The target, the YajA protein of Pseudomonadota or one domain of it: MKSKPTPEQVKAARIAAGLSLKEAADTFGYQLNSWQMKESAGKASRSLSIGEYEYLLLLANQHPEYKIVKK

The starting antibody Fv: VH: EVHLQQSGPELVKPGASVKMSCKTSGYDFTHNFIHWMKQSHGKSLEWIGGIVPKVGFITYNQKFKVRATLTVGRSSSTAYMDLRSLTSEDSAVYYCVRLDIVKGFAIDVWGAGTTVTVSS VL: DIVLTQSPGSLTVSLGQRATISCRASESLSSSGFTYMHWYQQKPGQSPKLLIYRTSNLAFGIPARFNGSGSGTDFALTINPVEADDVATYFCQQSSLEGSTFGGGTKLEIK

Folding the sequences together gives this model.
Amino acid sequence: MKSKPTPEQVKAARIAAGLSLKEAADTFGYQLNSWQMKESAGKASRSLSIGEYEYLLLLANQHPEYKIVKK
Amino acid sequence: EVHLQQSGPELVKPGASVKMSCKTSGYDFTHNFIHWMKQSHGKSLEWIGGIVPKVGFITYNQKFKVRATLTVGRSSSTAYMDLRSLTSEDSAVYYCVRLDIVKGFAIDVWGAGTTVTVSS
Amino acid sequence: DIVLTQSPGSLTVSLGQRATISCRASESLSSSGFTYMHWYQQKPGQSPKLLIYRTSNLAFGIPARFNGSGSGTDFALTINPVEADDVATYFCQQSSLEGSTFGGGTKLEIK
């Protein structure tokens, strides 16, 4: 069963994907401050959805089962 | 198959530097976290630092930050660690390792280690 | 900064018996989303090998007689039944993006 990522997992996957904070926010359709909250610990933290995290892992070439290739 | 091939043993004098290598194969070098560990003979492991080749994200254990430098060779898929100002306390086996994000930063692949001996 | 204290330092058991290795953290790991507990096996002259990740998940190819448990500050690795191939030193590790620390190790021997 898959679970939502922790803020540190989100940060690690973004770094592995080679994305700046702004690039990640733009890629996933968030404002920069909203993305920053997904990488922050604390009560106000907002995790990525499971599906969003799966896509981030694919962009990072870190997904355990699948990879993506450009057309 | 993922493989981390480390450089051979080093015998050096106190005060010297050593640069060891970790050649990777079987996975995407640029997107993964490569970390370095120290294990003194018969003792536990110490974390030295880590690097992500794609962005140059580097972290160091403060204990090693002054004397250790992590770099990568992009064309050779090789990670390097330069350790300077060696003393007898630096005699150890040094491992390069790959961390797995999904496994919660567990070390899922280990190099065989580079033995460094500092002798008078 | 998080100190891991393993006990015992060495452990001798008979074949077929249960072995339990404890790892205590100097602060709770469950109060943070940033660090996880892992276990490694190291045989003499070899690199460590991942046994258990994120407290209780078996790594690929690790037999089900290895079991990890715990939360907060108290974690354990249990081997049941102990087999001859299990003679090794075992390490716990807490790991995060910003670094990790290891326990001092527990040497398992067969009597």

The site was mostly helical, centered on target residues T6 to G18, with A41, G42 and part of the stretch from Y53 to Q62 alongside. Small alanines and nonpolar I15 lay among polar E8, Q9, K11, N61 and Q62. Numbering is sequential along each chain rather than by an antibody scheme, and each round was compared with the template, the best design up to that point. The structures were modeled, so every effect on binding should be read as a prediction, not a measurement.

Round 1 paired two heavy-chain substitutions, F to G at position 33 and I to L at position 101. F33 had rested on target A12, while I101 had touched target A12, A13 and Q62 and hydrogen-bonded to Q9 through its backbone. The pair was predicted to be harmful. The variant could not be placed reliably on the target. Removing a ring or reshaping a branched side chain may have spoiled the fit around A12.

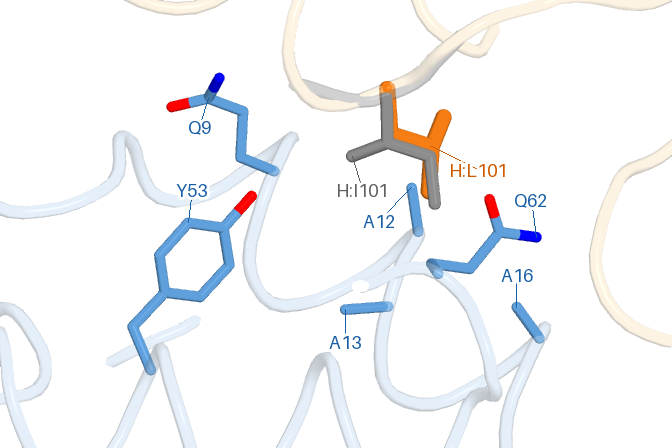
Heavy-chain I to L at position 101, overlaid on the earlier pose, with the old side chain gray, the new one orange and target residues including Q9, A12, A13 and Q62 blue. Here and below, any dashes link polar atoms that lie close in one sampled model; the text follows the consensus of the predictions, so the two can differ.

Round 2 changed F to H at heavy-chain position 105, in CDR-H3, where the ring had lain against target E8 and A12. The calculation disfavored it. No trustworthy pose emerged, but smaller, more polar histidine may have been a poorer cover for this helix surface.

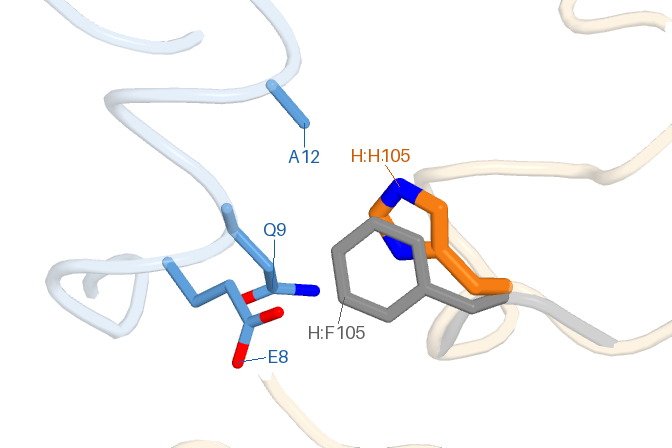
Heavy-chain F to H at position 105, overlaid on the earlier pose beside target E8, Q9 and A12.

Round 3 substituted F to Y at heavy-chain position 57, a CDR-H2 residue in contact with target I15. The variant was predicted to bind more tightly and became the template. Tyrosine kept the I15 contact. Elsewhere, light-chain Y36 reached target T6, and light-chain F34 and L97 stopped packing against target E8. The hydroxyl had no evident partner, so a small shift in seating may explain the benefit.

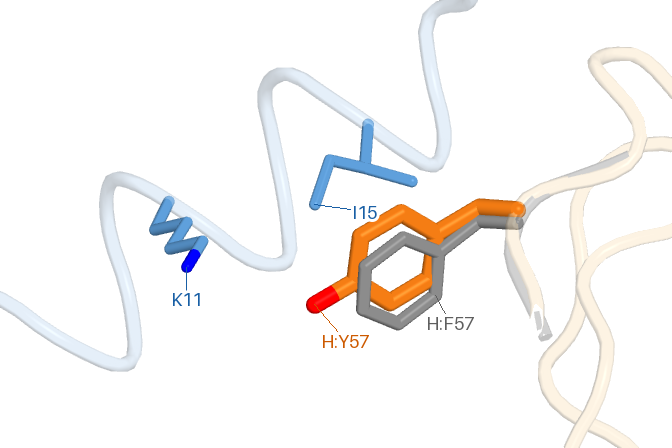
Heavy-chain F to Y at position 57, with target K11 and I15.

Round 4 tried F to Y at light-chain position 34, in CDR-L1, which had touched target T6, P7 and A41. This was predicted to be harmless but no improvement, and the template stood. Tyrosine stayed against P7 and A41 while losing T6, suggesting that either ring served here.

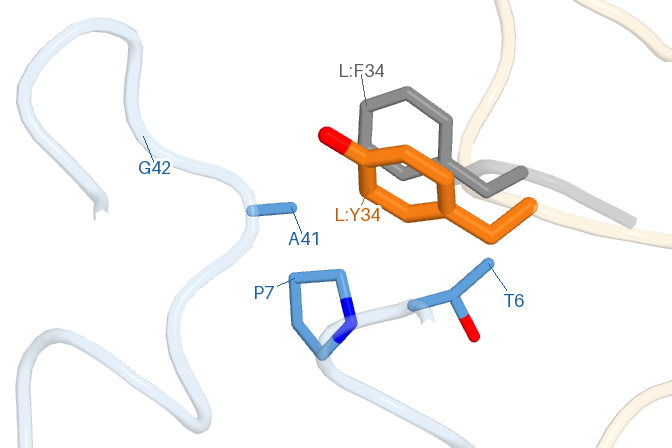
Light-chain F to Y at position 34, with target T6, P7, A41 and G42.

Round 5 combined H to V at heavy-chain position 31 with G to R at light-chain position 33. The histidine had leaned on target A60 and N61, its backbone hydrogen-bonded to Q62, while the glycine had only grazed target E8. The combination came out behind in the prediction. Valine retained just the backbone bond, arginine scarcely reached E8, and heavy-chain D28 lost its hold on target N61. Neither substitution could be blamed separately.

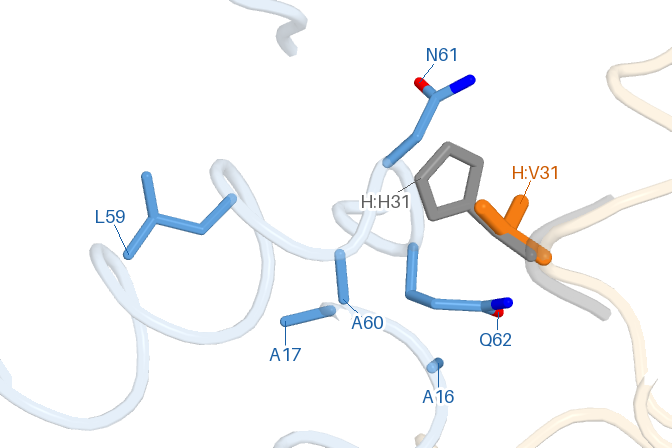
Heavy-chain H to V at position 31, near target A60, N61 and Q62.

Round 6 changed H to L at heavy-chain position 31, replacing the same partner of target A60, N61 and Q62. The predicted loss was large. Leucine touched only N61, and heavy-chain D28 again let go of that residue, although heavy-chain F33 gained target A16. Histidine's flat, polar ring probably suited this polar edge better than either aliphatic side chain.

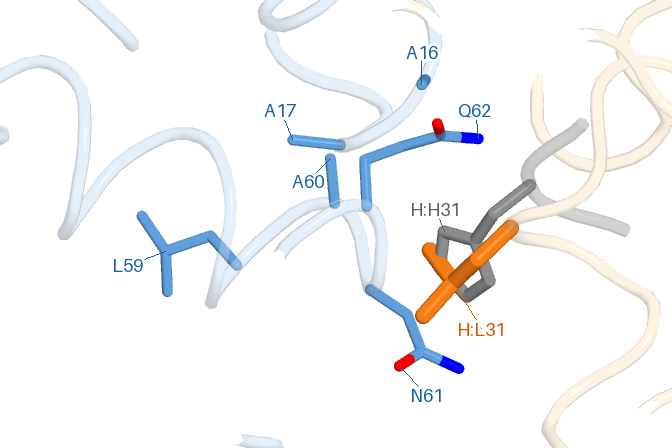
Heavy-chain H to L at position 31, near target A16, A60, N61 and Q62.

Round 7 substituted F to P at heavy-chain position 33, the CDR-H1 ring over target A12. The variant was predicted to bind far more weakly. Its pose was too uncertain to give contacts. Proline, like glycine earlier, could not supply a broad face to cover the alanine, and it may also have distorted the backbone.

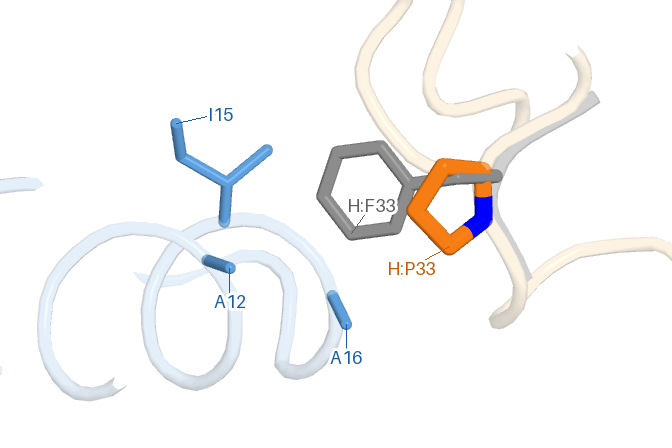
Heavy-chain F to P at position 33, with target A12, I15 and A16.

Round 8 tried G to K at light-chain position 33, on the fringe of target E8. It was disfavored by the calculation. Lysine found no lasting partner despite the nearby acid. Light-chain F34 and L97 regained packing with E8, but packing was lost between light-chain Y36 and target T6 and between heavy-chain D28 and target N61. As arginine had also failed to engage E8, glycine's backbone freedom may have mattered more than charge.

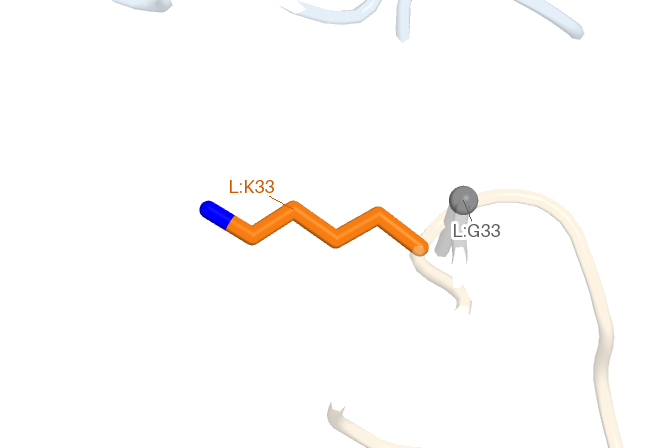
Light-chain G to K at position 33, with no target residue near enough to draw.

Round 9 changed F to Y at heavy-chain position 105, whose ring then covered target E8, Q9 and A12. The result was a predicted loss. Tyrosine kept only A12. Heavy-chain I101 lost target Q9 and light-chain Y36 lost target T6, despite new heavy-chain contacts with target A16, A17 and L57. Together with the histidine result, this suggested a spot intolerant of polar rings.

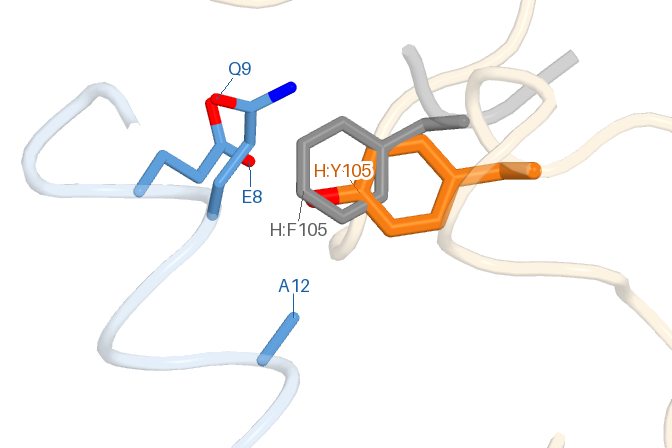
Heavy-chain F to Y at position 105, with target E8, Q9 and A12.

Round 10 made two light-chain substitutions in CDR-L3, S to V at position 96 and L to D at position 97. Serine had brushed target E8, while leucine had packed against target K11 and A12 and made a backbone hydrogen bond to E8. The pair was predicted to be harmful. Valine remained marginal, aspartate held no stable contact, and the salt bridge from light-chain E98 to target K11 disappeared. Losing leucine's nonpolar surface was a plausible cause, though it was not tested alone.

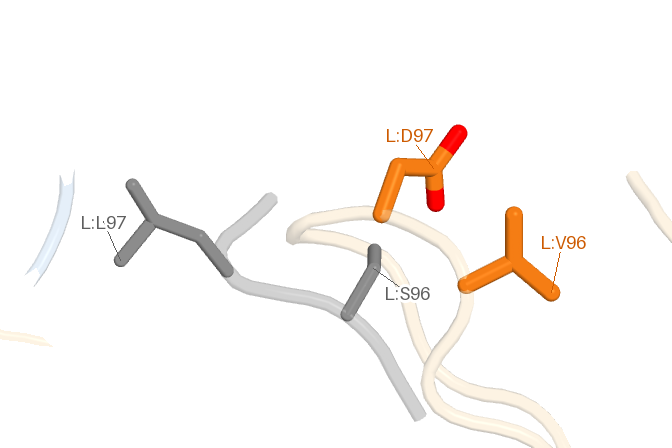
Light-chain S to V at position 96 and L to D at position 97, with the old binder overlaid on the new pose and no target residue within drawing range.

Round 11 substituted S to A at light-chain position 96, again at the edge of target E8. Predicted binding was essentially unchanged, and the template was kept. Alanine made the same glancing contact, implying that the serine hydroxyl contributed little.

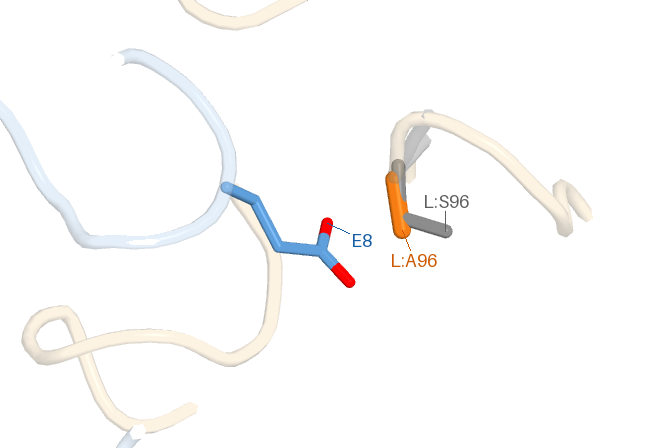
Light-chain S to A at position 96, with target E8.

Round 12 changed N to D at heavy-chain position 32, which had hydrogen-bonded to target Q62. It came out level in the prediction and was not adopted. The bond vanished, as did the contacts of heavy-chain D28 with target N61 and light-chain Y36 with target T6. In possible compensation, heavy-chain H31 hydrogen-bonded to the backbones of target A16 and A60, and heavy-chain F33 reached A16.

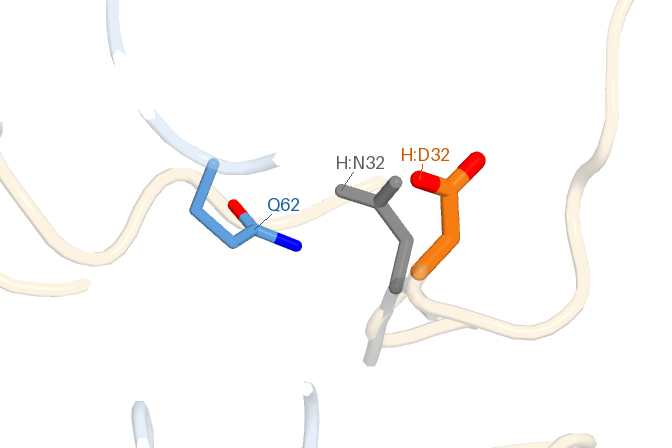
Heavy-chain N to D at position 32, with target Q62.

Round 13 tried G to F at heavy-chain position 104, a CDR-H3 residue that had hardly met target Q9. It was predicted to be helpful and was carried forward. The new ring packed against Q9, and light-chain Y36 gained a hydrogen bond to target T6 as light-chain F34 left that residue. The ring probably filled space that glycine had left empty.

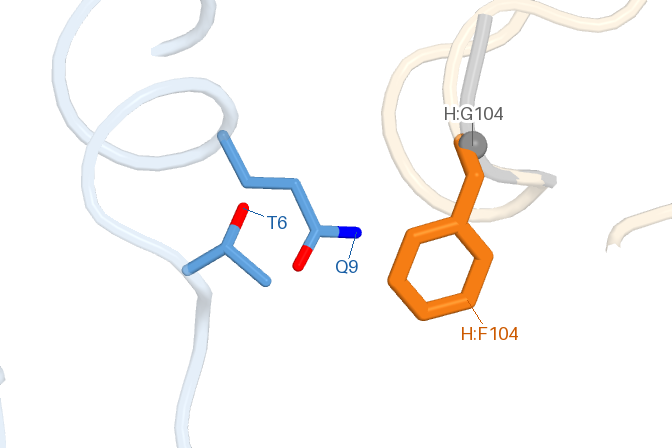
Heavy-chain G to F at position 104, with target T6 and Q9.

Round 14 combined Y to F at heavy-chain position 57 with L to E at light-chain position 97. The tyrosine had touched target I15, and the leucine target K11 and A12. The variant was predicted to bind more weakly. Phenylalanine kept I15, although heavy-chain F33 lost its own contact there. Glutamate packed and formed a salt bridge with K11 but gave up A12. The new charge pair apparently could not offset undoing round 3, removing leucine, or both.

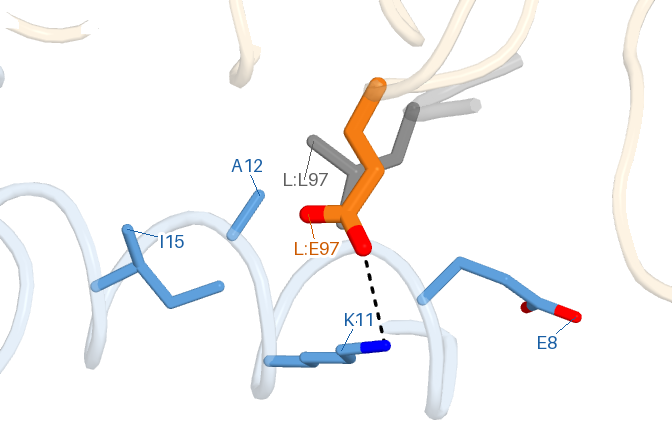
Light-chain L to E at position 97, with target E8, K11, A12 and I15.

Round 15 joined D to S at heavy-chain position 100 with F to Y at light-chain position 34. The aspartate had lacked a consistent target partner, while the phenylalanine had touched target E8 and A41, with a backbone hydrogen bond to E8. The pair came out ahead in the prediction, and both entered the template. Serine also stayed clear of the target, and tyrosine lay against target P7 and A41. Since the tyrosine alone had been neutral in round 4, removing the charge may have helped CDR-H3 indirectly. That comparison involved an older template, however, and the contacts did not explain the gain.

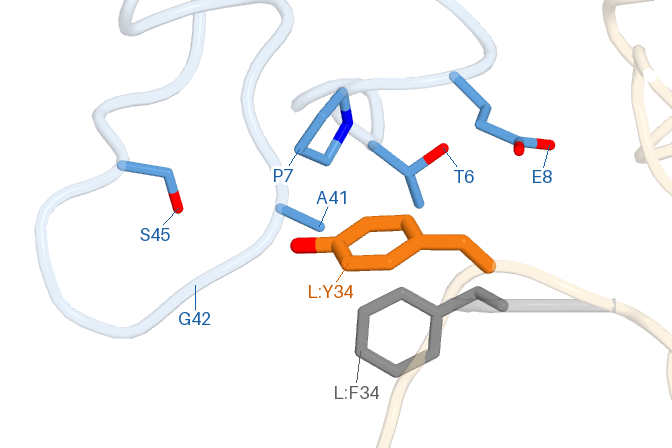
Light-chain F to Y at position 34, near target P7, E8 and A41.

Round 16 substituted S to N at light-chain position 96, which had still only skimmed target E8. The calculation showed no clear preference, leaving the template in place. Asparagine made no persistent contact, consistent with a peripheral position.

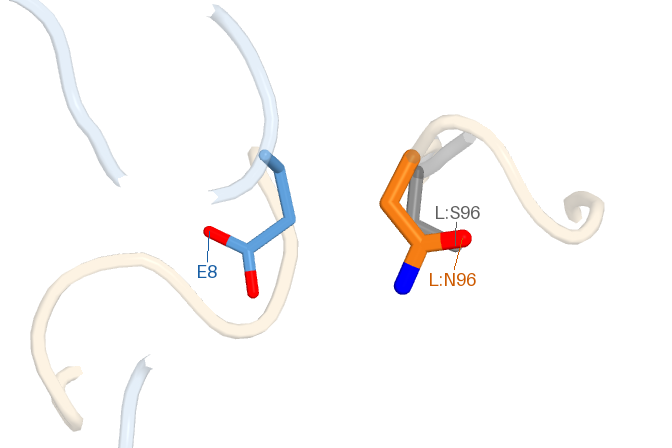
Light-chain S to N at position 96, with target E8.

The best design came from round 15 and was predicted to bind far more tightly than the start. It carried heavy-chain F to Y at position 57, D to S at position 100 and G to F at position 104, plus light-chain F to Y at position 34, and its interface was modeled with confidence.

Its sequence: VH: EVHLQQSGPELVKPGASVKMSCKTSGYDFTHNFIHWMKQSHGKSLEWIGGIVPKVGYITYNQKFKVRATLTVGRSSSTAYMDLRSLTSEDSAVYYCVRLSIVKFFAIDVWGAGTTVTVSS VL: DIVLTQSPGSLTVSLGQRATISCRASESLSSSGYTYMHWYQQKPGQSPKLLIYRTSNLAFGIPARFNGSGSGTDFALTINPVEADDVATYFCQQSSLEGSTFGGGTKLEIK

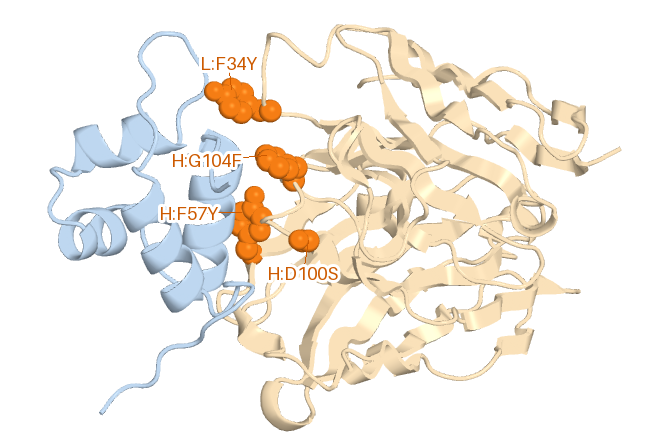
The whole final complex, with the target pale blue, the binder pale orange and side chains that differ from the start as orange spheres.

For this target, the predictions favored nonpolar cover over the helix face from E8 to I15. Heavy-chain F33, I101 and F105 and light-chain L97 surrounded target A12. Tyrosine was preferred at heavy-chain position 57, against target I15, and phenylalanine over glycine at heavy-chain position 104, against target Q9. Either ring fitted light-chain position 34, and its tyrosine was favored when accompanied by serine at heavy-chain position 100. Polar partners lined the rim: heavy-chain H31 and D28 at target A60 to Q62, light-chain Y36 at target T6, and light-chain E98 at target K11. Light-chain position 96 tolerated alanine or asparagine.

The predictions argued against removing the ring at heavy-chain position 33, making heavy-chain position 105 more polar, or putting an aliphatic residue at heavy-chain position 31. They also disfavored a long basic side chain at light-chain position 33 and, on the evidence of paired substitutions only, an acid at light-chain position 97.